The target was a winged helix-turn-helix DNA-binding protein from Campylobacter.

Target sequence: MIADTSINGYKASMEKHEAQRVIILRELEKHPEGMTRRMLSRATNIETSTISARVNELIKAQVLDEPFRDKCPITNIEVKWLQIRGSDV

Starting nanobody (VHH), numbered sequentially along the chain: QVQLVESGGGLVQAGGSLRLSCTASGYGVIIYRMAWYRQAPGKERELVAAIGLTGTATYADSVKGRFTISRDNTKNTVSLQMDSLKPEDTAVYYCNARALDNVPITREDFWGQGTQVTVSS

In silico complex, binder last:
């Protein structure tokens, strides 16, 4: 009965969507300035539609937020940027 | 669920050091952030330091350069090394874990019972 907080706990016993959420969290942690959905898709090699679904779940769960809009460096389209919620409740 | 057990608090002279430790136990969740908060009498609880899944750490301005948060991937343990302690660091220190459940997909916060740190002048 041990909570697994390491990358190794991500392994093959995780369901697919849970694994994708962890991959997104790890990537966003590396980029405290934030990322767009397209940037996440490129960095993780997960299709953008799949990224959007997982991100929406994480926003609803109050794990991520979308604090600002700016041009995505990949698409040049102004979109919301994602960050892990850093402030405490 | 997740249970957090803190240790390492106590009484120390100003300029001294302490190391706090917090071990998480539980299953069925991903702990994506662990943190130390502190609360002095009559004050709001405040964030001291936090650490994520990949080891990225953040610190309150008041402790930068003096405190170091670290995470042991093999023991599910977070530690706070506190050096150059000052009387104003006196507080109850609380371990916090932010966890992501999978069914339903929800964020949960778990808190330790707190450990007293007292820094005498």
């Amino acid at each position: 009965m041990i909570a697994d907080t390491s990358i190794n706990g991500y392994k093959a016993s995780m369901e697919k969507h849970e694994a994708q959420r962890v991959i997104i969290l790890r990537e966003l942690e590396k980029h405290p300035e934030g990322m767009t959905r397209r940037m996440l898709s490129r960095a993780t090699n997960i299709e953008t539609s799949t990224i959007s679904a997982r991100v929406n779940e994480l926003i609803k769960a109050q794990v991520l937020d979308e604090p600002f809009r700016d041009k995505c460096p990949i698409t040049n389209i102004e979109v919301k940027w994602l960050q892990i919620r850093g402030s405490d409740v | 669920q997740v249970q957090l057990v803190e240790s390492g608090g106590g009484l120390v002279q100003a300029g001294g050091s302490l190391r706090l430790s917090c071990t998480a136990s539980g299953y069925g969740v991903i702990i994506y952030r662990m943190a130390w908060y502190r609360q002095a009498p009559g004050k709001e609880r405040e964030l001291v330091a936090a650490i994520g899944l990949t080891g990225t750490a953040t610190y309150a301005d008041s402790v930068k350069g003096r405190f170091t948060i670290s995470r042991d991937n093999t023991k599910n343990t977070v530690s706070l090394q506190m050096d150059s302690l000052k009387p104003e660091d006196t507080a109850v220190y609380y371990c916090n874990a932010r966890a992501l459940d999978n069914v339903p997909i929800t964020r949960e916060d778990f808190w330790g019972q707190g450990t007293q740190v007292t820094v005498s002048s």

Every structure and effect described here came from a predictive model, and none was measured experimentally.

## Variant 1: I31D, R98K

Combining I31D in CDR1 with R98K in CDR3 was predicted to be strongly deleterious. In the parent, here the starting nanobody, Ile31 had no stable contact, while Arg98 formed a salt bridge with the target's Asp88. Lysine keeps the charge but offers fewer hydrogen-bonding options, and aspartate adds a negative charge. The variant could not be placed reliably on the target, leaving the responsible change unknown.

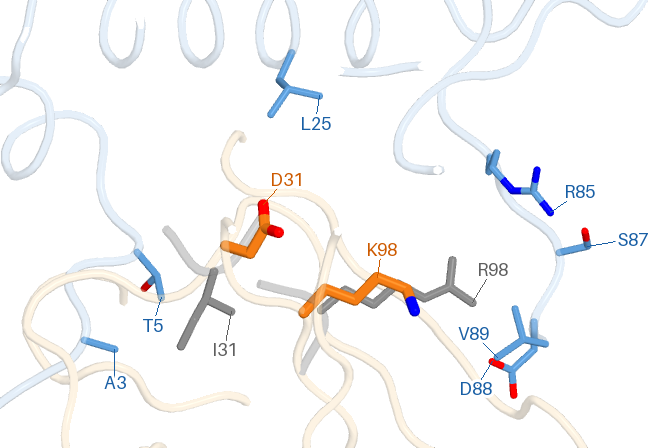
R98K and I31D overlaid on the parent's pose, with old side chains gray, new ones orange and target residues, including Arg85 and Asp88, blue. Here and below, any dashes link polar atoms that lie close in one sampled model; a bond that most other predictions lack is treated as absent in the text.

## Variant 2: Y32R, L53F, I105R, T106G

Y32R, L53F, I105R and T106G, spanning all three CDRs, were together predicted to be highly deleterious. The parent's Tyr32 lay against target Leu25 and Val63, Leu53 against Arg26, and Ile105 against Arg21 and Glu57, while Thr106 only grazed Ala61. No dependable binding mode emerged. Arginine may have been a poor match for a hydrophobic patch at position 32, or for a neighboring positive charge at 105.

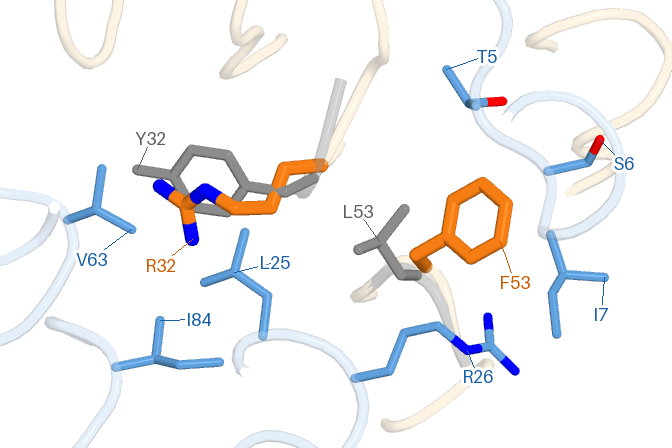
L53F and Y32R overlaid on the parent's pose near target Leu25, Arg26 and Val63.

## Variant 3: L53Y

The single CDR2 change L53Y was predicted to be deleterious. Like leucine, tyrosine packed against the target's Arg26 and hydrogen-bonded through its backbone to Glu29, so the contacts did not explain the loss. A rigid ring may fit this helix surface less well than a smaller aliphatic side chain. Leu53 was retained.

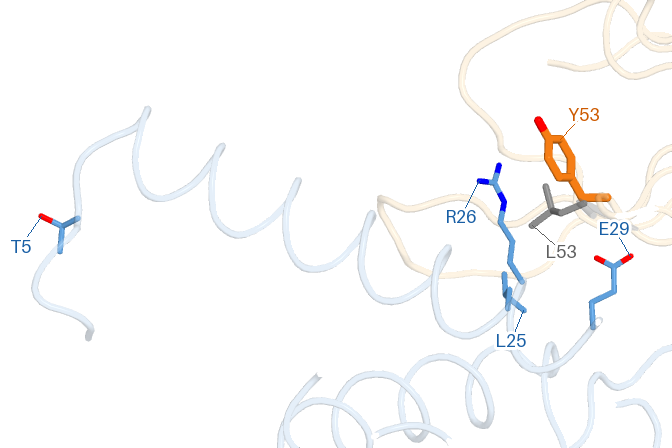
L53Y with target Leu25, Arg26 and Glu29.

## Variant 4: Y32M, G52N, T56R, I105S

A strongly deleterious effect was predicted for Y32M, G52N, T56R and I105S combined. The parent's Gly52 brushed the target's Glu29, and Thr56 both packed against that residue and made a backbone hydrogen bond to it. Larger side chains could have crowded this approach, while the changes at 32 and 105 removed an aromatic ring and nonpolar bulk. With the variant's placement uncertain, these possibilities stayed unresolved.

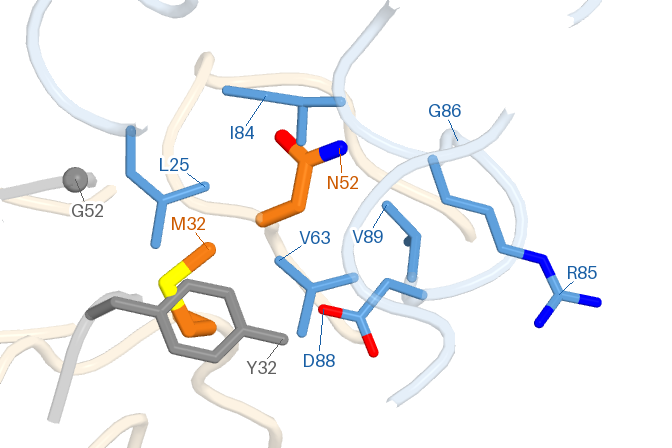
Y32M and G52N with target Leu25, Val63, Ile84 and Asp88.

## Variant 5: T54V, L100V

Pairing T54V in CDR2 with L100V in CDR3 was predicted to be beneficial. Valine resembles threonine with a methyl in place of the hydroxyl. Position 54 therefore lost its side-chain hydrogen bond to the target's Glu29, but it kept the backbone bond and extended its packing from Arg26 and Glu29 to Lys30. The long carbon stems of such charged residues can accommodate a nonpolar neighbor.

The nanobody also shifted, with Val100 resting on target Val63 where Leu100 had met Arg21 and Leu58. Either change could have driven the gain, and both passed into the new parent.

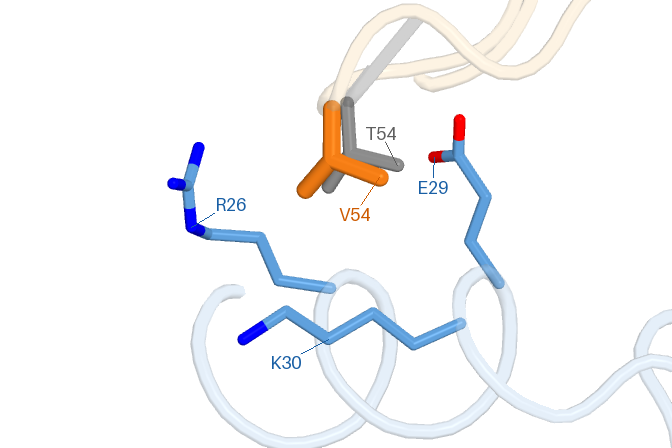
T54V with target Arg26, Glu29 and Lys30.

## Variant 6: I105V

I105V, in CDR3, was predicted to be beneficial. Both the old and new side chains packed against the target's Arg21 and Glu57, so no new contact accounted for the improvement. Valine keeps isoleucine's branching with one carbon fewer and may have sat more comfortably against these helical residues. This variant became the parent.

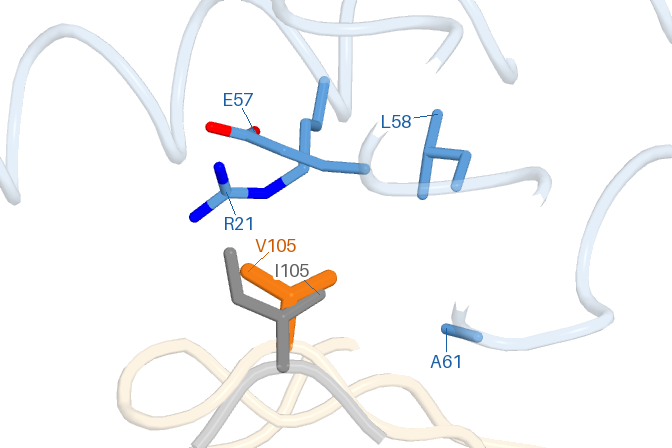
I105V with target Arg21, Glu57, Leu58 and Ala61.

## Variant 7: G52S, T56L

The CDR2 pair G52S and T56L was predicted to be severely deleterious. The parent's Thr56 gripped the target's Glu29 through packing and both backbone and side-chain hydrogen bonds. The variant adopted another orientation, in which Leu56 had no lasting contact and Ser52 grazed Glu18 rather than Glu29. Adding a side chain at 52, losing the hydroxyl at 56, or both may have unsettled the loop.

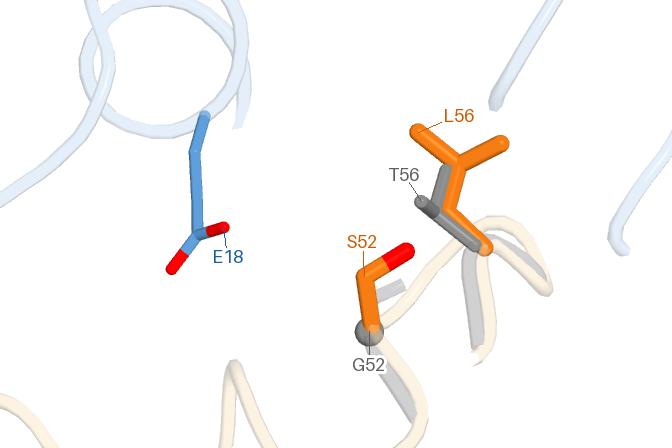
T56L and G52S near target Glu18, with the parent overlaid on the variant's pose.

## Variant 8: T56I, P104K

Together, T56I in CDR2 and P104K in CDR3 were predicted to be neutral. Ile56 preserved the packing and backbone bond to the target's Glu29 but could not supply threonine's side-chain bond. Position 104 made no consistent contact before or after, although the nanobody's nearby Asn102 gained a hydrogen bond to target Glu18. That gain may have offset the loss. The parent was unchanged.

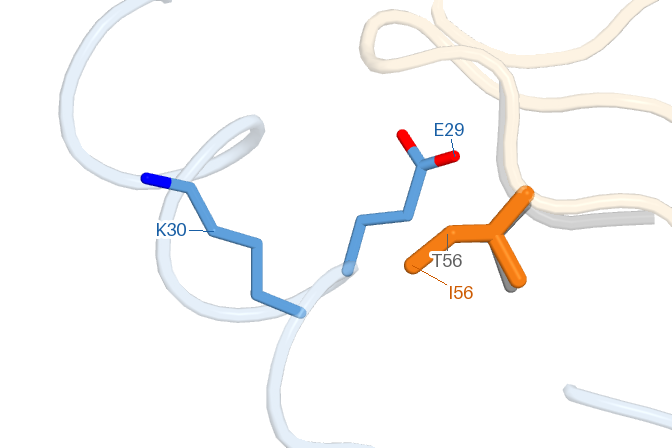
T56I with target Glu29 and Lys30.

## Variant 9: T56I

On its own, T56I was predicted to be strongly deleterious. The nanobody settled into a different binding mode, and position 56 lost all its contacts with the target's Glu29. Since the same change had been tolerated alongside P104K, its effect seemed to depend on the surrounding sequence. The threonine hydroxyl may have helped hold the parent's orientation without being indispensable.

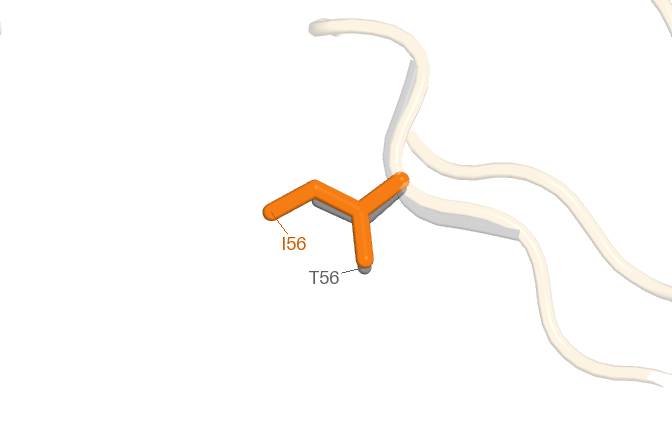
T56I, with the parent overlaid on the variant's pose and no target residue close enough to draw.

## Variant 10: I30D, R33Y, V54A, G55S

I30D and R33Y in CDR1, with V54A and G55S in CDR2, were predicted to be highly deleterious, and the model found no convincing complex. The parent's Ile30 packed against target Glu18 and Val22, where aspartate would bring like charges together and remove nonpolar surface. Arg33 had only skimmed target Asp88. In CDR2, alanine would offer less packing than Val54, and serine could strain the turn in which Gly55 bonded through its backbone to target Glu29. Any of these might have contributed.

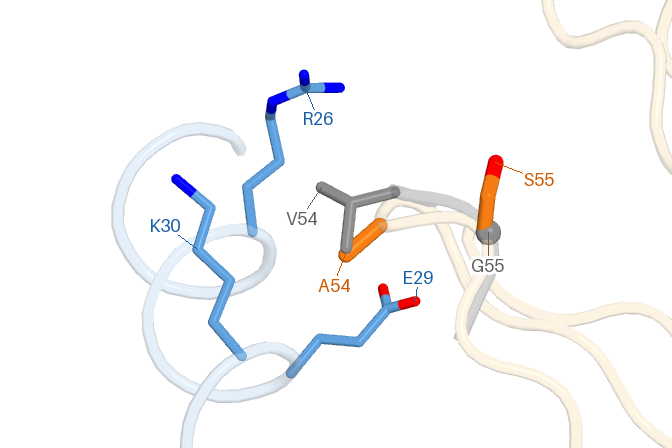
V54A and G55S overlaid on the parent's pose beside target Arg26, Glu29 and Lys30.

## Variant 11: G52R, T56E, V100F, D109W

The prediction for G52R, T56E, V100F and D109W together was strongly deleterious, with no trustworthy pose. Glutamate at 56 would face the target's like-charged Glu29, and arginine at 52 would need much more room than glycine. In CDR3, phenylalanine enlarged the small side chain that had rested on target Val63, while Asp109 had been outside the stable interface. Repulsion and crowding were both plausible, but no change was isolated.

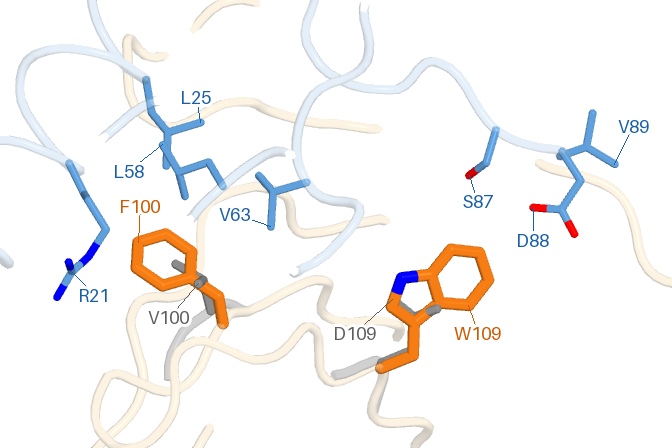
V100F and D109W with target Arg21, Leu25, Val63 and Asp88.

## Variant 12: I30R, R98H

Introducing I30R and R98H was predicted to be severely deleterious. Arginine at 30 could in principle pair with the target's Glu18, but it would give up isoleucine's compact fit against Val22. Arg98, by now only lightly touching target Arg85 and Ser87 to Val89, became the shorter, mostly uncharged histidine. The variant's position on the target was too uncertain to show which mattered.

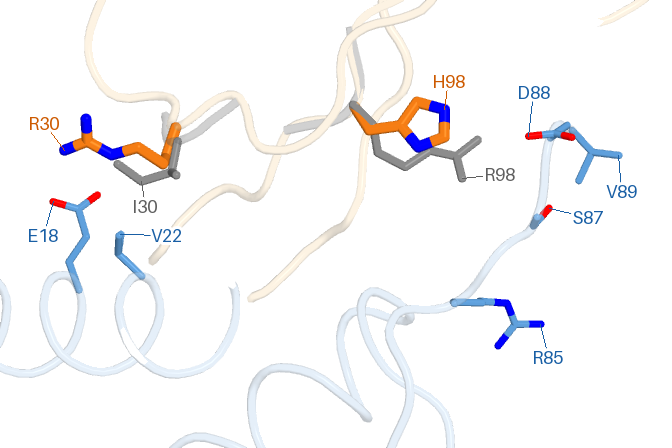
I30R and R98H overlaid on the parent's pose near target Glu18, Val22 and Asp88.

## Variant 13: T58K

T58K, in CDR2, was predicted to be neutral. Thr58 had no persistent contact, whereas the longer lysine reached the target's Asp88 and Val89. It packed there without forming a salt bridge. These residues end the target chain and may be too mobile for such contact to count for much. The parent kept Thr58.

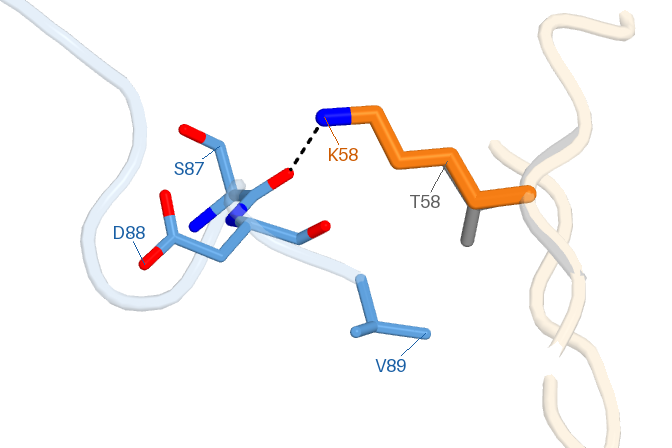
T58K with target Ser87, Asp88 and Val89.

## Variant 14: Y32M, L53I

Y32M combined with L53I was predicted to be strongly deleterious. The parent's Tyr32 spanned target Leu25, Val63 and Ile84, but methionine reached only Val63. Ile53 kept leucine's contacts and added target Leu25, while the nanobody's Ile30 gained Arg21 and Leu25. Its Gly55, however, lost the backbone bond to target Glu29. The new packing apparently could not replace the broad aromatic contact and that bond, although the two changes were not separated.

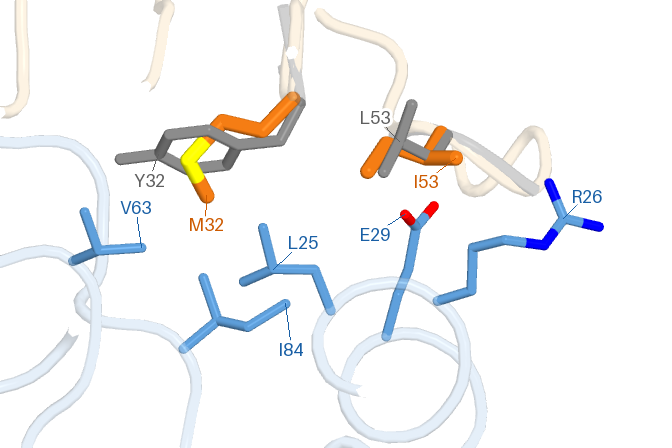
L53I and Y32M with target Leu25, Arg26, Glu29, Val63 and Ile84.

## Variant 15: T56I, T58K

The combination of T56I and T58K was predicted to be neutral. Ile56 retained the packing and backbone bond to the target's Glu29, while Lys58 and the nanobody's framework residue Leu47 both met target Val89. Because T56I alone had reoriented the nanobody, Lys58 appeared to compensate, perhaps by providing a second foothold. The parent stayed as it was.

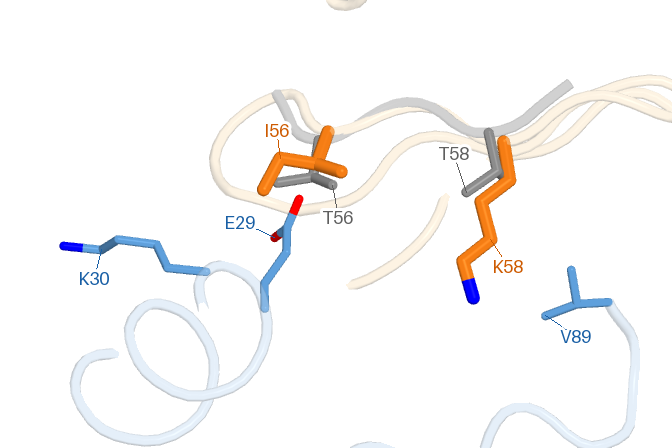
T56I and T58K with target Glu29, Lys30 and Val89.

## Variant 16: T56I, T58K, R107Y, D109M

T56I and T58K, joined by R107Y and D109M in CDR3, were predicted to be beneficial. The parent's Arg107 packed on target Val63 and hydrogen-bonded to the Gln62 backbone, but lay near the like-charged Arg85. Tyrosine gave up the bond, kept the packing and removed the charge. Position 109 still had no stable contact.

In CDR2, Ile56 lacked threonine's side-chain bond but packed against target Lys30 as well as Glu29, and Gly52 gained a backbone bond to Glu29. Lys58 bonded to the target's Ser87 backbone and lay against Asp88. Since T56I and T58K had been neutral as a pair, the CDR3 changes probably tipped the balance, perhaps by relieving repulsion, though neither was tested alone. All four were kept.

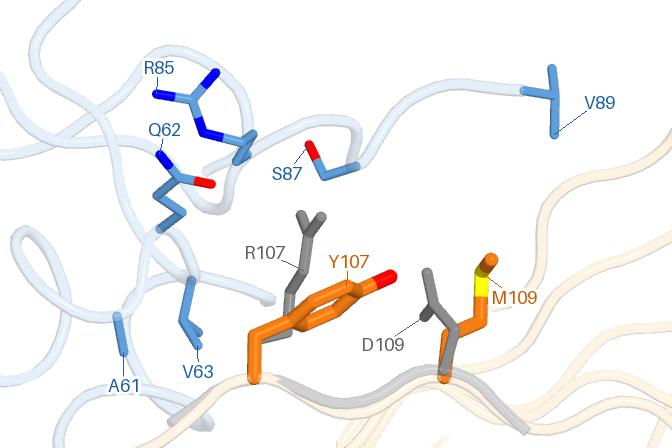
R107Y and D109M with target Gln62, Val63 and Arg85.

## What the predictions favored

Variant 16 was the best design overall and was predicted to be a large improvement on the start, with a confidently modelled interface. It carried T54V, T56I, T58K, L100V, I105V, R107Y and D109M.

Final sequence: QVQLVESGGGLVQAGGSLRLSCTASGYGVIIYRMAWYRQAPGKERELVAAIGLVGIAKYADSVKGRFTISRDNTKNTVSLQMDSLKPEDTAVYYCNARAVDNVPVTYEMFWGQGTQVTVSS

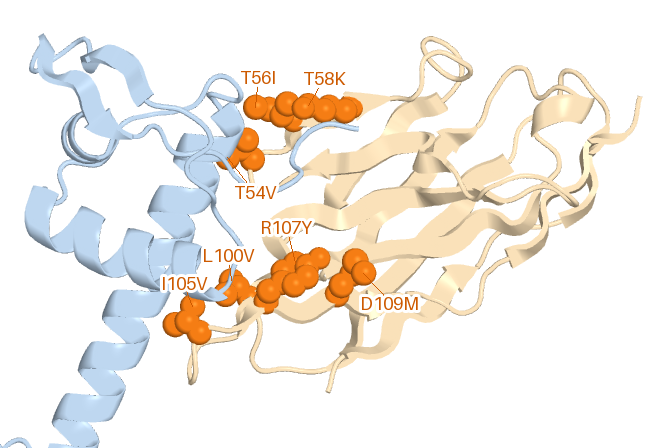
The final complex, with the target pale blue, the nanobody pale orange and the side chains that differ from the start as orange spheres.

The predictions favored a CDR2 loop that wrapped the target's Glu29 in backbone hydrogen bonds from positions 52 to 56. Glycine at 52 and 55 suited this arrangement, while aliphatic side chains at 53, 54 and 56 covered target Arg26, Glu29 and Lys30. Isoleucine at 56 held only with accompanying changes, such as Lys58 reaching the target's terminal loop.

Elsewhere, the favored side chains were largely hydrophobic: Ile30 against target Glu18 and Val22, a broad Tyr32 across Leu25, Val63 and Ile84, Val100 and Tyr107 against Val63, and a compact Val105 against Arg21 and Glu57. The nanobody's Asn102 added hydrogen bonds to target Arg21 and the Met14 backbone, and its Arg98 bonded to the Gly86 backbone.

The clearest things to avoid were tyrosine at 53 and an unaccompanied T56I. More tentatively, because they appeared only in combinations, the predictions argued against charge at 30 or 32, loss of the ring at 32, any side chain at 52, replacement of Arg98, and positive charge beside the target's Arg85.